# A nanobody against a Bacillales YheE family protein

The starting design is a 126-residue nanobody (VHH) that sits against the C-terminal helix and tail of its target, a YheE family protein from Bacillales. All structures and binding outcomes here are computed, not measured.

Target: MLQHFKFKPMFENDQLPGWDISFFYKNERIAGEYHPDGSIVWKSKTPQDEETIKTMIHELMLYHVYD

Starting design: QVQLVESGGGLVQAGGSLRLSCAASGRISSNYAMGWFRQAQGKEREFVATIGGLLRLKYYTNSVKGRFTISRDDATNTVYLQMNSLKPEDTAIYYCAARDVYTPGRRSDEKYYQYWGQGTQVTVSS

Backbone model:
Amino acid sequence: MLQHFKFKPMFENDQLPGWDISFFYKNERIAGEYHPDGSIVWKSKTPQDEETIKTMIHELMLYHVYD
Amino acid sequence: QVQLVESGGGLVQAGGSLRLSCAASGRISSNYAMGWFRQAQGKEREFVATIGGLLRLKYYTNSVKGRFTISRDDATNTVYLQMNSLKPEDTAIYYCAARDVYTPGRRSDEKYYQYWGQGTQVTVSS
């Protein structure tokens, strides 16, 4: 389960899309970029269970950001 | 390829309840968010509710909050819409829809939904 999921715009200019995201997984802090095309670029080490983690991130972004 | 089939529509008096079902022809994986839309005669199709695949996060349009409940049962590949306290303005054709969670875009915008059922009529009489 992702703990302490956080997101913020990558750029001060809110017309430039993209989000910095971070969370804890298995006691490690994971950080990355969520891009407008749905791609995720990891700033930290690629998490284990990457596909499941991406699915959770996508669902969280749909719930919190899109709409 | 996913095929969706709605059922459970019908005629009901105001204040009544109906439960819509949406059966999928394939396994609806956690990669899909499922939703319900409706279209009243002479109006554009509008968003009703959505449920996420893995975290099951739910979202409802304001006019149905507190009255409608979306749910999904992955064991039976079925999505439900429980509709309580029905009003004449709920009269519409109700469509089940699926979108993958990887395509970003507004939850309420039908253009992001890739698979659609044929619809089931719900008629609420006063």

Numbering runs sequentially along each chain, without an antibody scheme. The binder's CDR2 backbone, from G53 to L57, hydrogen-bonds to target E59, while its leucines cover target T55, M56, L60 and Y63. N31 of CDR1 hydrogen-bonds to target T55. CDR3 stretches from target H58 past L62 to the tail, where binder R107 forms a salt bridge with D67.

## CDR3 at target H58 and the tail

For binding to the target, Y102K is predicted to be beneficial. The tyrosine hydrogen-bonds to target T55 and rests against H58. Lysine keeps only the H58 contact, and binder P104 leaves target G38. These losses do not explain the gain, though a positive charge may suit nearby target E51. The edit is carried forward.

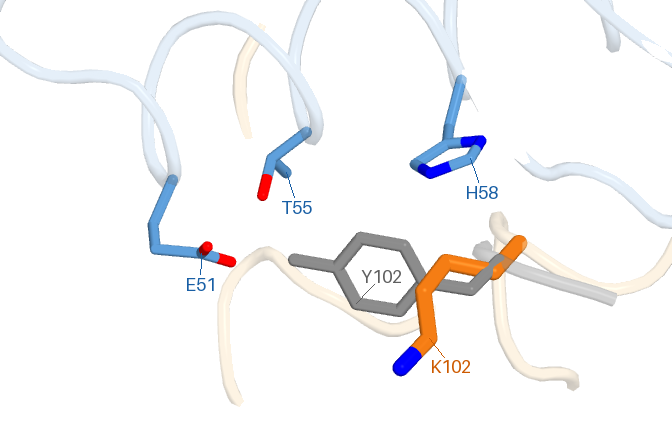
Y102K beside target E51, T55 and H58, with the old side chain gray, the new one orange and target residues blue. Only one of the repeated predictions is pictured each time, with dashes for its possible hydrogen bonds; the discussion ignores those that don't recur across predictions.

R106W weakens predicted affinity and is dropped. Arginine lies against target D67, and tryptophan covers Y66 too. Binder Y59 gains a hydrogen bond to D67 and R107 a backbone bond to Y66, but S108 loses its bond to D67. Removing a positive charge near the acidic tail may outweigh the added contact in this setting.

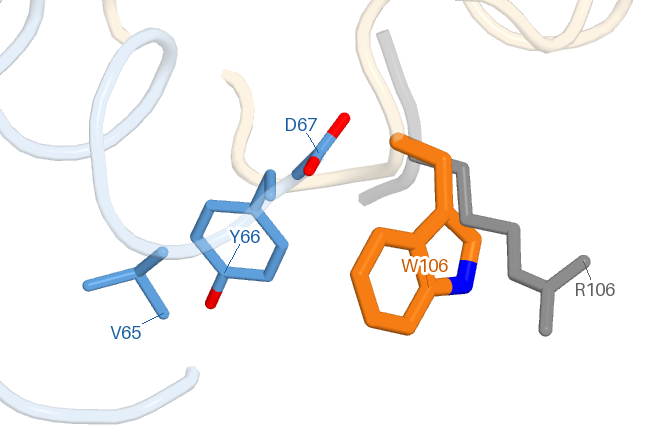
R106W with target V65, Y66 and D67.

## Both loops along the target helix

With K58P+K102Y in place, the binder is predicted to underperform the best design so far. The restored tyrosine regains its bond to target T55, and binder position 58 only grazes Y63 either way. However, binder N31 loses its bond to T55, and R56 and L57 lose theirs to E59. Proline may distort CDR2, but the variant also undoes a helpful edit.

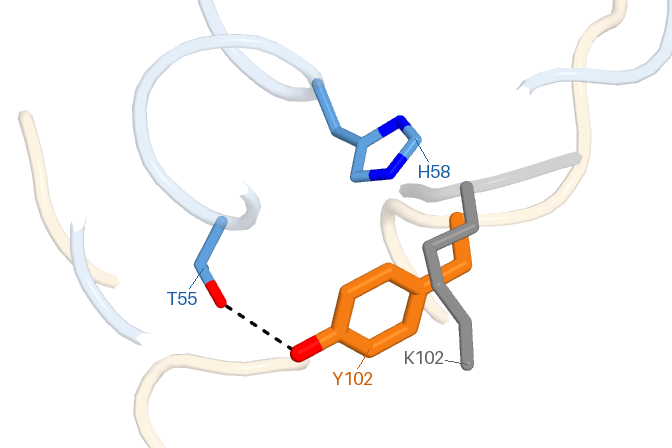
K102Y with target T55 and H58.

Modelled binding suffers with I51F+G105S. The backbone of binder I51 hydrogen-bonds to target Y63, whereas phenylalanine makes no lasting contact, and binder R56 and L57 again let go of E59. Position 105 stays at the fringe of target L62 and Y66. The bulky ring may shift CDR2, although serine could contribute.

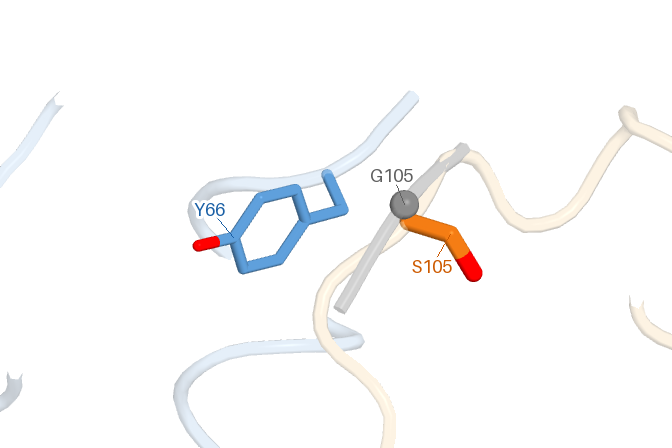
G105S beside target Y66.

The V101W+R107Y variant is predicted to be a greatly impaired binder, and it cannot be placed reliably on the target. Before the edits, V101 touches target H58, and R107 hydrogen-bonds to the backbone of L62, Y63 and Y66. Large rings may crowd CDR3 against the helix, but neither edit is tested alone.

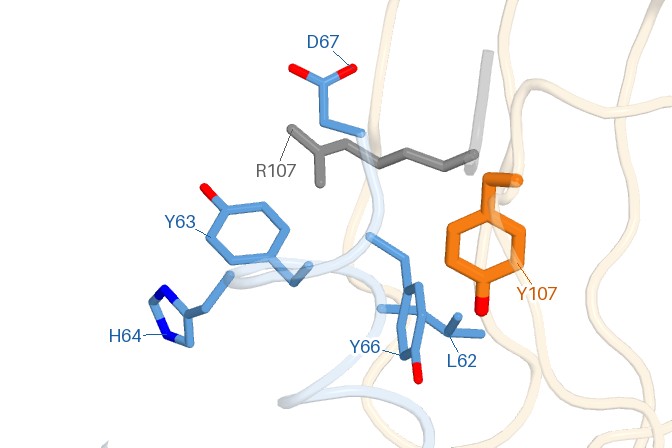
R107Y among target L62, Y63, H64, Y66 and D67.

Introduced into the binder, T50R+G52W severely compromises predicted affinity, leaving no dependable model of the complex. Both T50 and the backbone of G52 hydrogen-bond to target Y63. Such small residues probably let the ring nestle against CDR2, in space that arginine and tryptophan would fill.

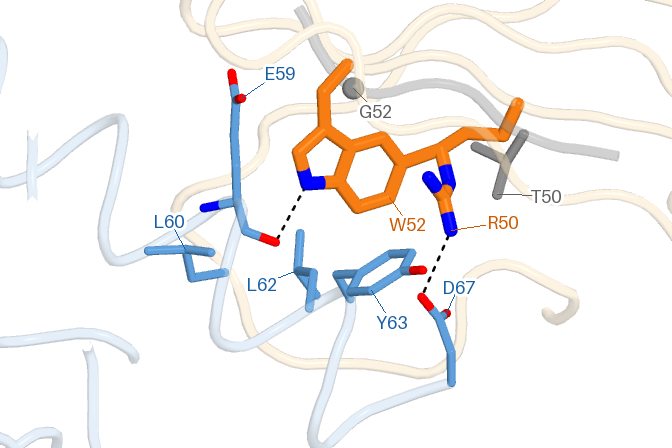
T50R+G52W near target E59, L60, L62, Y63 and D67.

## The patch around target M56 and L60

L55F+P104S is predicted to be very harmful to binding, and the binder's position becomes uncertain. L55 normally lies across target M56, E59 and L60, and P104 against D37 and Y66. Phenylalanine may fit the patch poorly, or serine may loosen a turn that proline holds rigid.

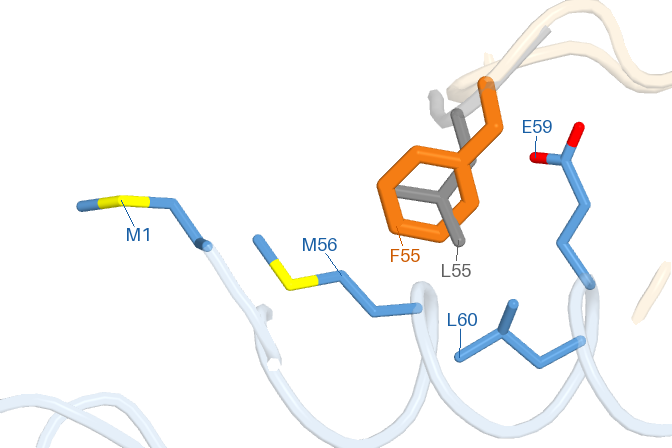
L55F with target M1, M56, E59 and L60.

I51G+L55Y sharply weakens computed affinity, again without a trustworthy binding arrangement. Glycine removes a side chain that probably braces CDR2 where it bonds to target Y63. Tyrosine brings a larger, more polar group to M56 and L60. Either could be responsible.

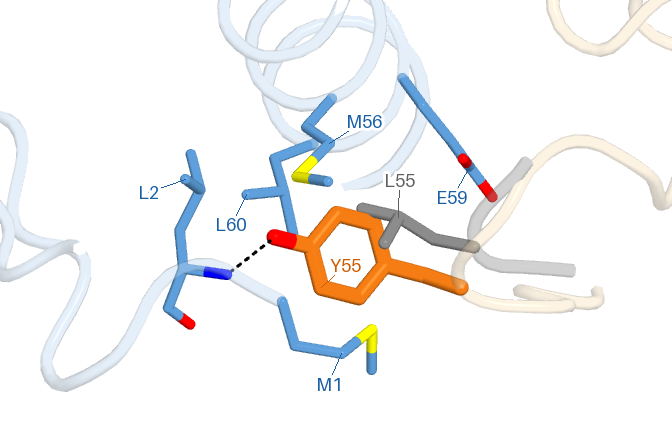
L55Y with target M1, L2, M56, E59 and L60.

With L54K+L55K, the binder is expected to fall far short of the best design so far, and how it would dock is unclear. Together the leucines cover target T55, M56 and L60. Lysines would put charges on this largely hydrophobic surface, a cost that neighbouring E59 apparently cannot offset.

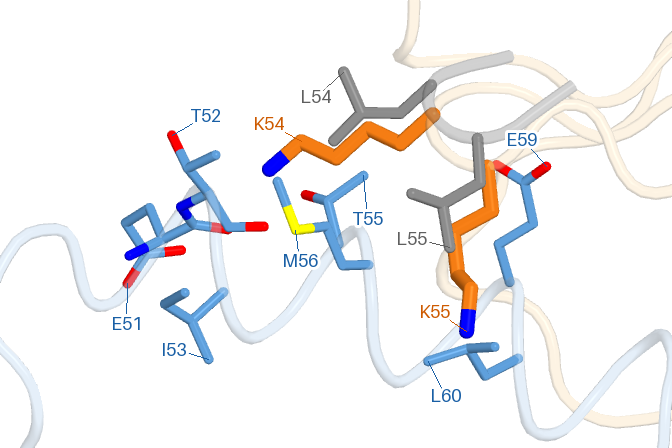
L54K+L55K laid onto the earlier design's pose, near target T52, T55, M56, E59 and L60.

## CDR3 across target L62 and Y63

Predicted binding improves with S30T+R107L, and both edits are carried forward. Binder position 30 only brushes target T55 before and after. Leucine gives up the arginine's hydrogen bonds and D67 contact but stays against L62 and Y63. Binder V101 now reaches L62 and P104 regains G38, while S108 releases D67. A compact hydrophobic side chain plausibly suits this surface, though the threonine's share is unknown.

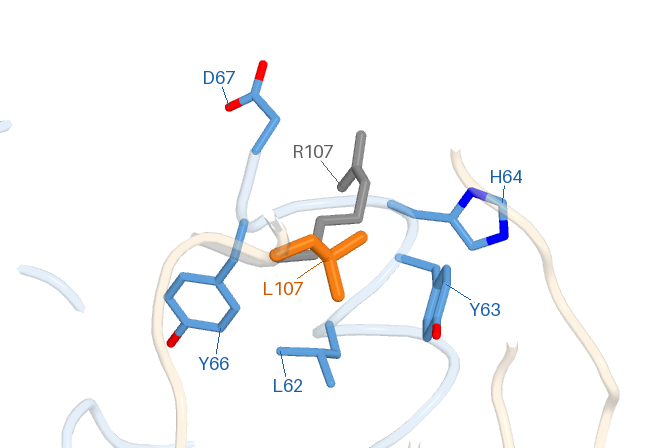
R107L among target L62, Y63, H64, Y66 and D67.

For L55R+V101S, the computed verdict is a much poorer binder with no reliable placement. Arginine puts a charge where leucine covers target M56 and L60, and serine replaces a valine lying against H58 and L62. Both loops probably lose hydrophobic contact at once.

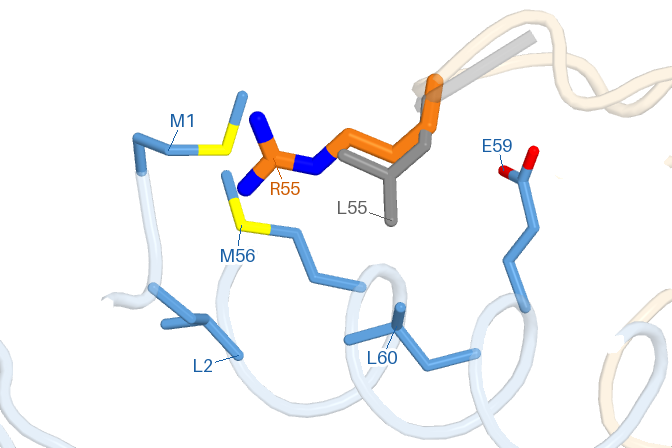
L55R laid onto the earlier design's pose, with target M1, L2, M56, E59 and L60.

Introducing K102W+R106W greatly improves predicted affinity, and this becomes the best design so far. Where lysine touches only target H58, W102 spreads across E51, K54, T55 and H58 and hydrogen-bonds to T55. Tryptophan's broad ring and NH group suit this partly polar helix face. W106 adds target Y66 to its D67 contact, and binder L107 gains a backbone bond to Y66. Because R106W alone was unfavorable earlier, W102 is the likelier source of the gain, but W106 may behave differently now that its neighbour is leucine.

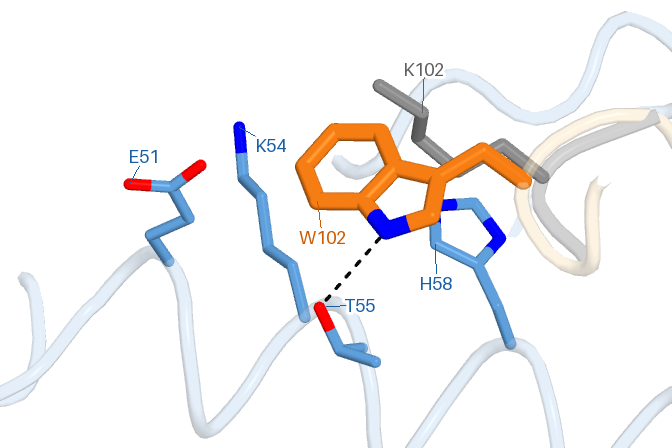
K102W with target E51, K54, T55 and H58.

N31I+P104L is predicted to do serious harm to binding, and no convincing complex emerges. Isoleucine cannot make the asparagine's side-chain hydrogen bond to target T55. Leucine replaces a proline fitted against D37, G38 and Y66, and may be too bulky or flexible for that spot.

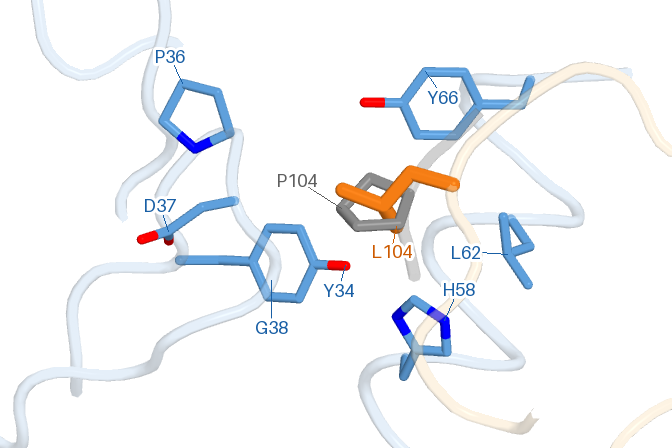
P104L near target Y34, P36, D37, G38, H58, L62 and Y66.

W102Y+L107R greatly weakens predicted affinity and leaves the binder's placement in doubt. It removes the tryptophan spanning target E51 to H58 and the leucine against L62 and Y63. Both replacements are starting residues, so they can be accommodated in another context. The result suggests that the retained T30 and W106 are not enough, and that W106 may pair poorly with R107.

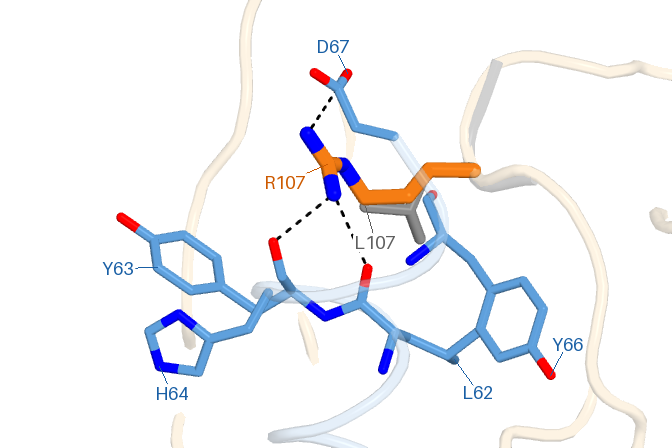
L107R among target L62, Y63, H64, Y66 and D67.

## CDR2 and CDR3 around target Y63 and L60

With I51V, the binder is predicted to roughly match the best design so far, which stays unchanged. Valine keeps the backbone hydrogen bond to target Y63. A similar branched side chain seems sufficient to support the loop, which phenylalanine and glycine may fail to do.

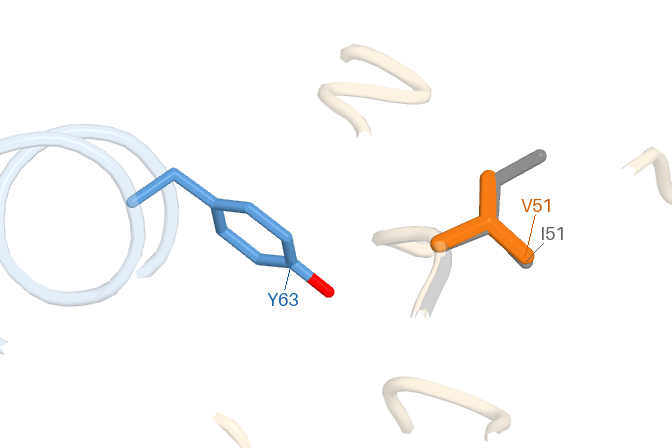
I51V beside target Y63.

Modelled binding suffers badly with L55F+L107Y. F55 keeps the leucine's contacts and adds target M1, while Y107 trades Y63 for Y66 and D67. Binder Y59 gains a bond to the Y63 backbone, but L54 leaves target T55, and L57 loses both its hydrogen bond and its packing with E59. The larger rings seem to reach new partners by unseating CDR2, though their effects cannot be separated.

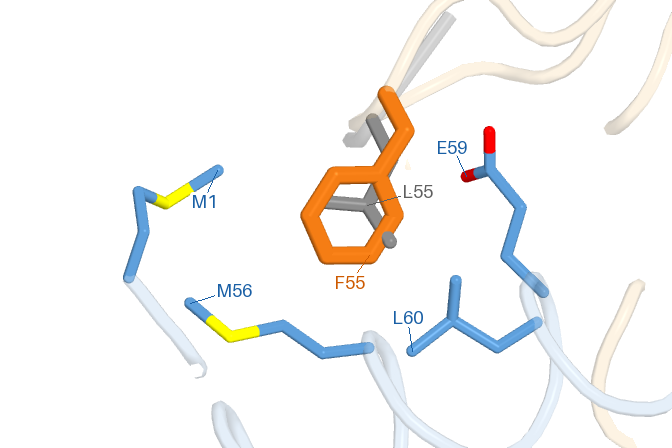
L55F with target M1, M56, E59 and L60.

L55K+G105A is predicted to give a heavily impaired binder, with no well-defined position on the target. Lysine again brings charge to target M56 and L60. G105 only skims L62 and Y66, but alanine could restrict the CDR3 turn, so lysine is not the only suspect.

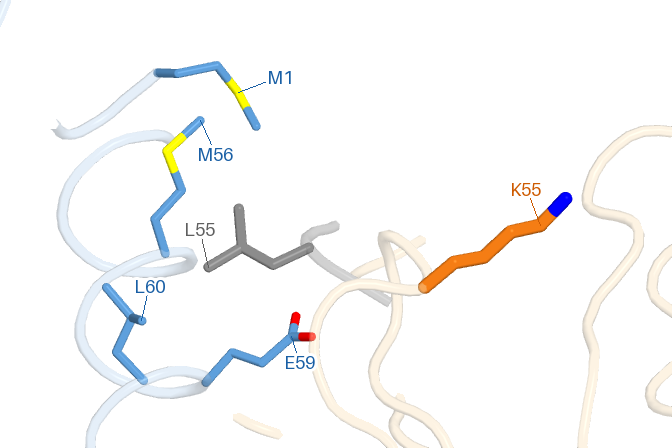
L55K laid onto the earlier design's pose, with target M1, M56, E59 and L60.

## The interface as a whole

The best design overall carries S30T+Y102W+R106W+R107L. It is predicted to bind far better than the starting design, and its interface is modelled with confidence.

Final design: QVQLVESGGGLVQAGGSLRLSCAASGRISTNYAMGWFRQAQGKEREFVATIGGLLRLKYYTNSVKGRFTISRDDATNTVYLQMNSLKPEDTAIYYCAARDVWTPGWLSDEKYYQYWGQGTQVTVSS

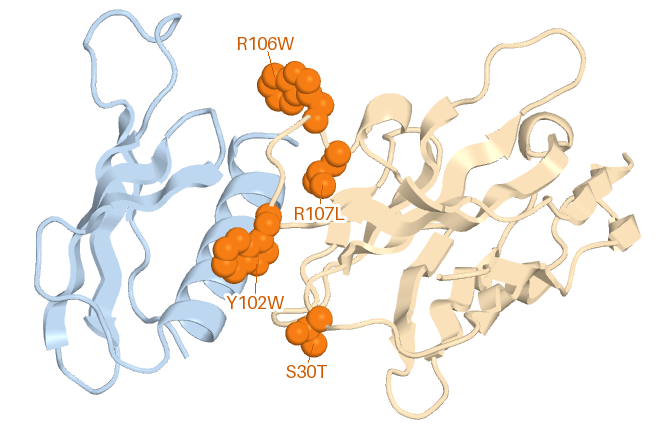
The final complex, with the target pale blue, the binder pale orange and side chains that differ from the start as orange spheres.

The predictions favor keeping CDR2 intact, with small T50 and G52 beside target Y63, isoleucine or valine at 51, and the backbone from 53 to 57 bonded to target E59. Binder L54, L55 and L57 supply hydrophobic cover along the helix. Every variant with an aromatic or charged residue at 55 fares far worse, although each also carries a second edit.

In CDR3, the predictions favor tryptophan at 102 against target E51, K54, T55 and H58, and compact hydrophobic V101 and L107 against L62. P104 belongs beside target D37, G38 and Y66, and N31 of CDR1 remains a hydrogen-bond partner for T55. W106 is supported only in the company of W102 and L107. The modelled interface can do without the salt bridge to target D67. The changes to avoid are charge over target M56 and L60, bulk at binder positions 50 to 52, tyrosine at 107, and anything that pulls CDR2 away from target E59.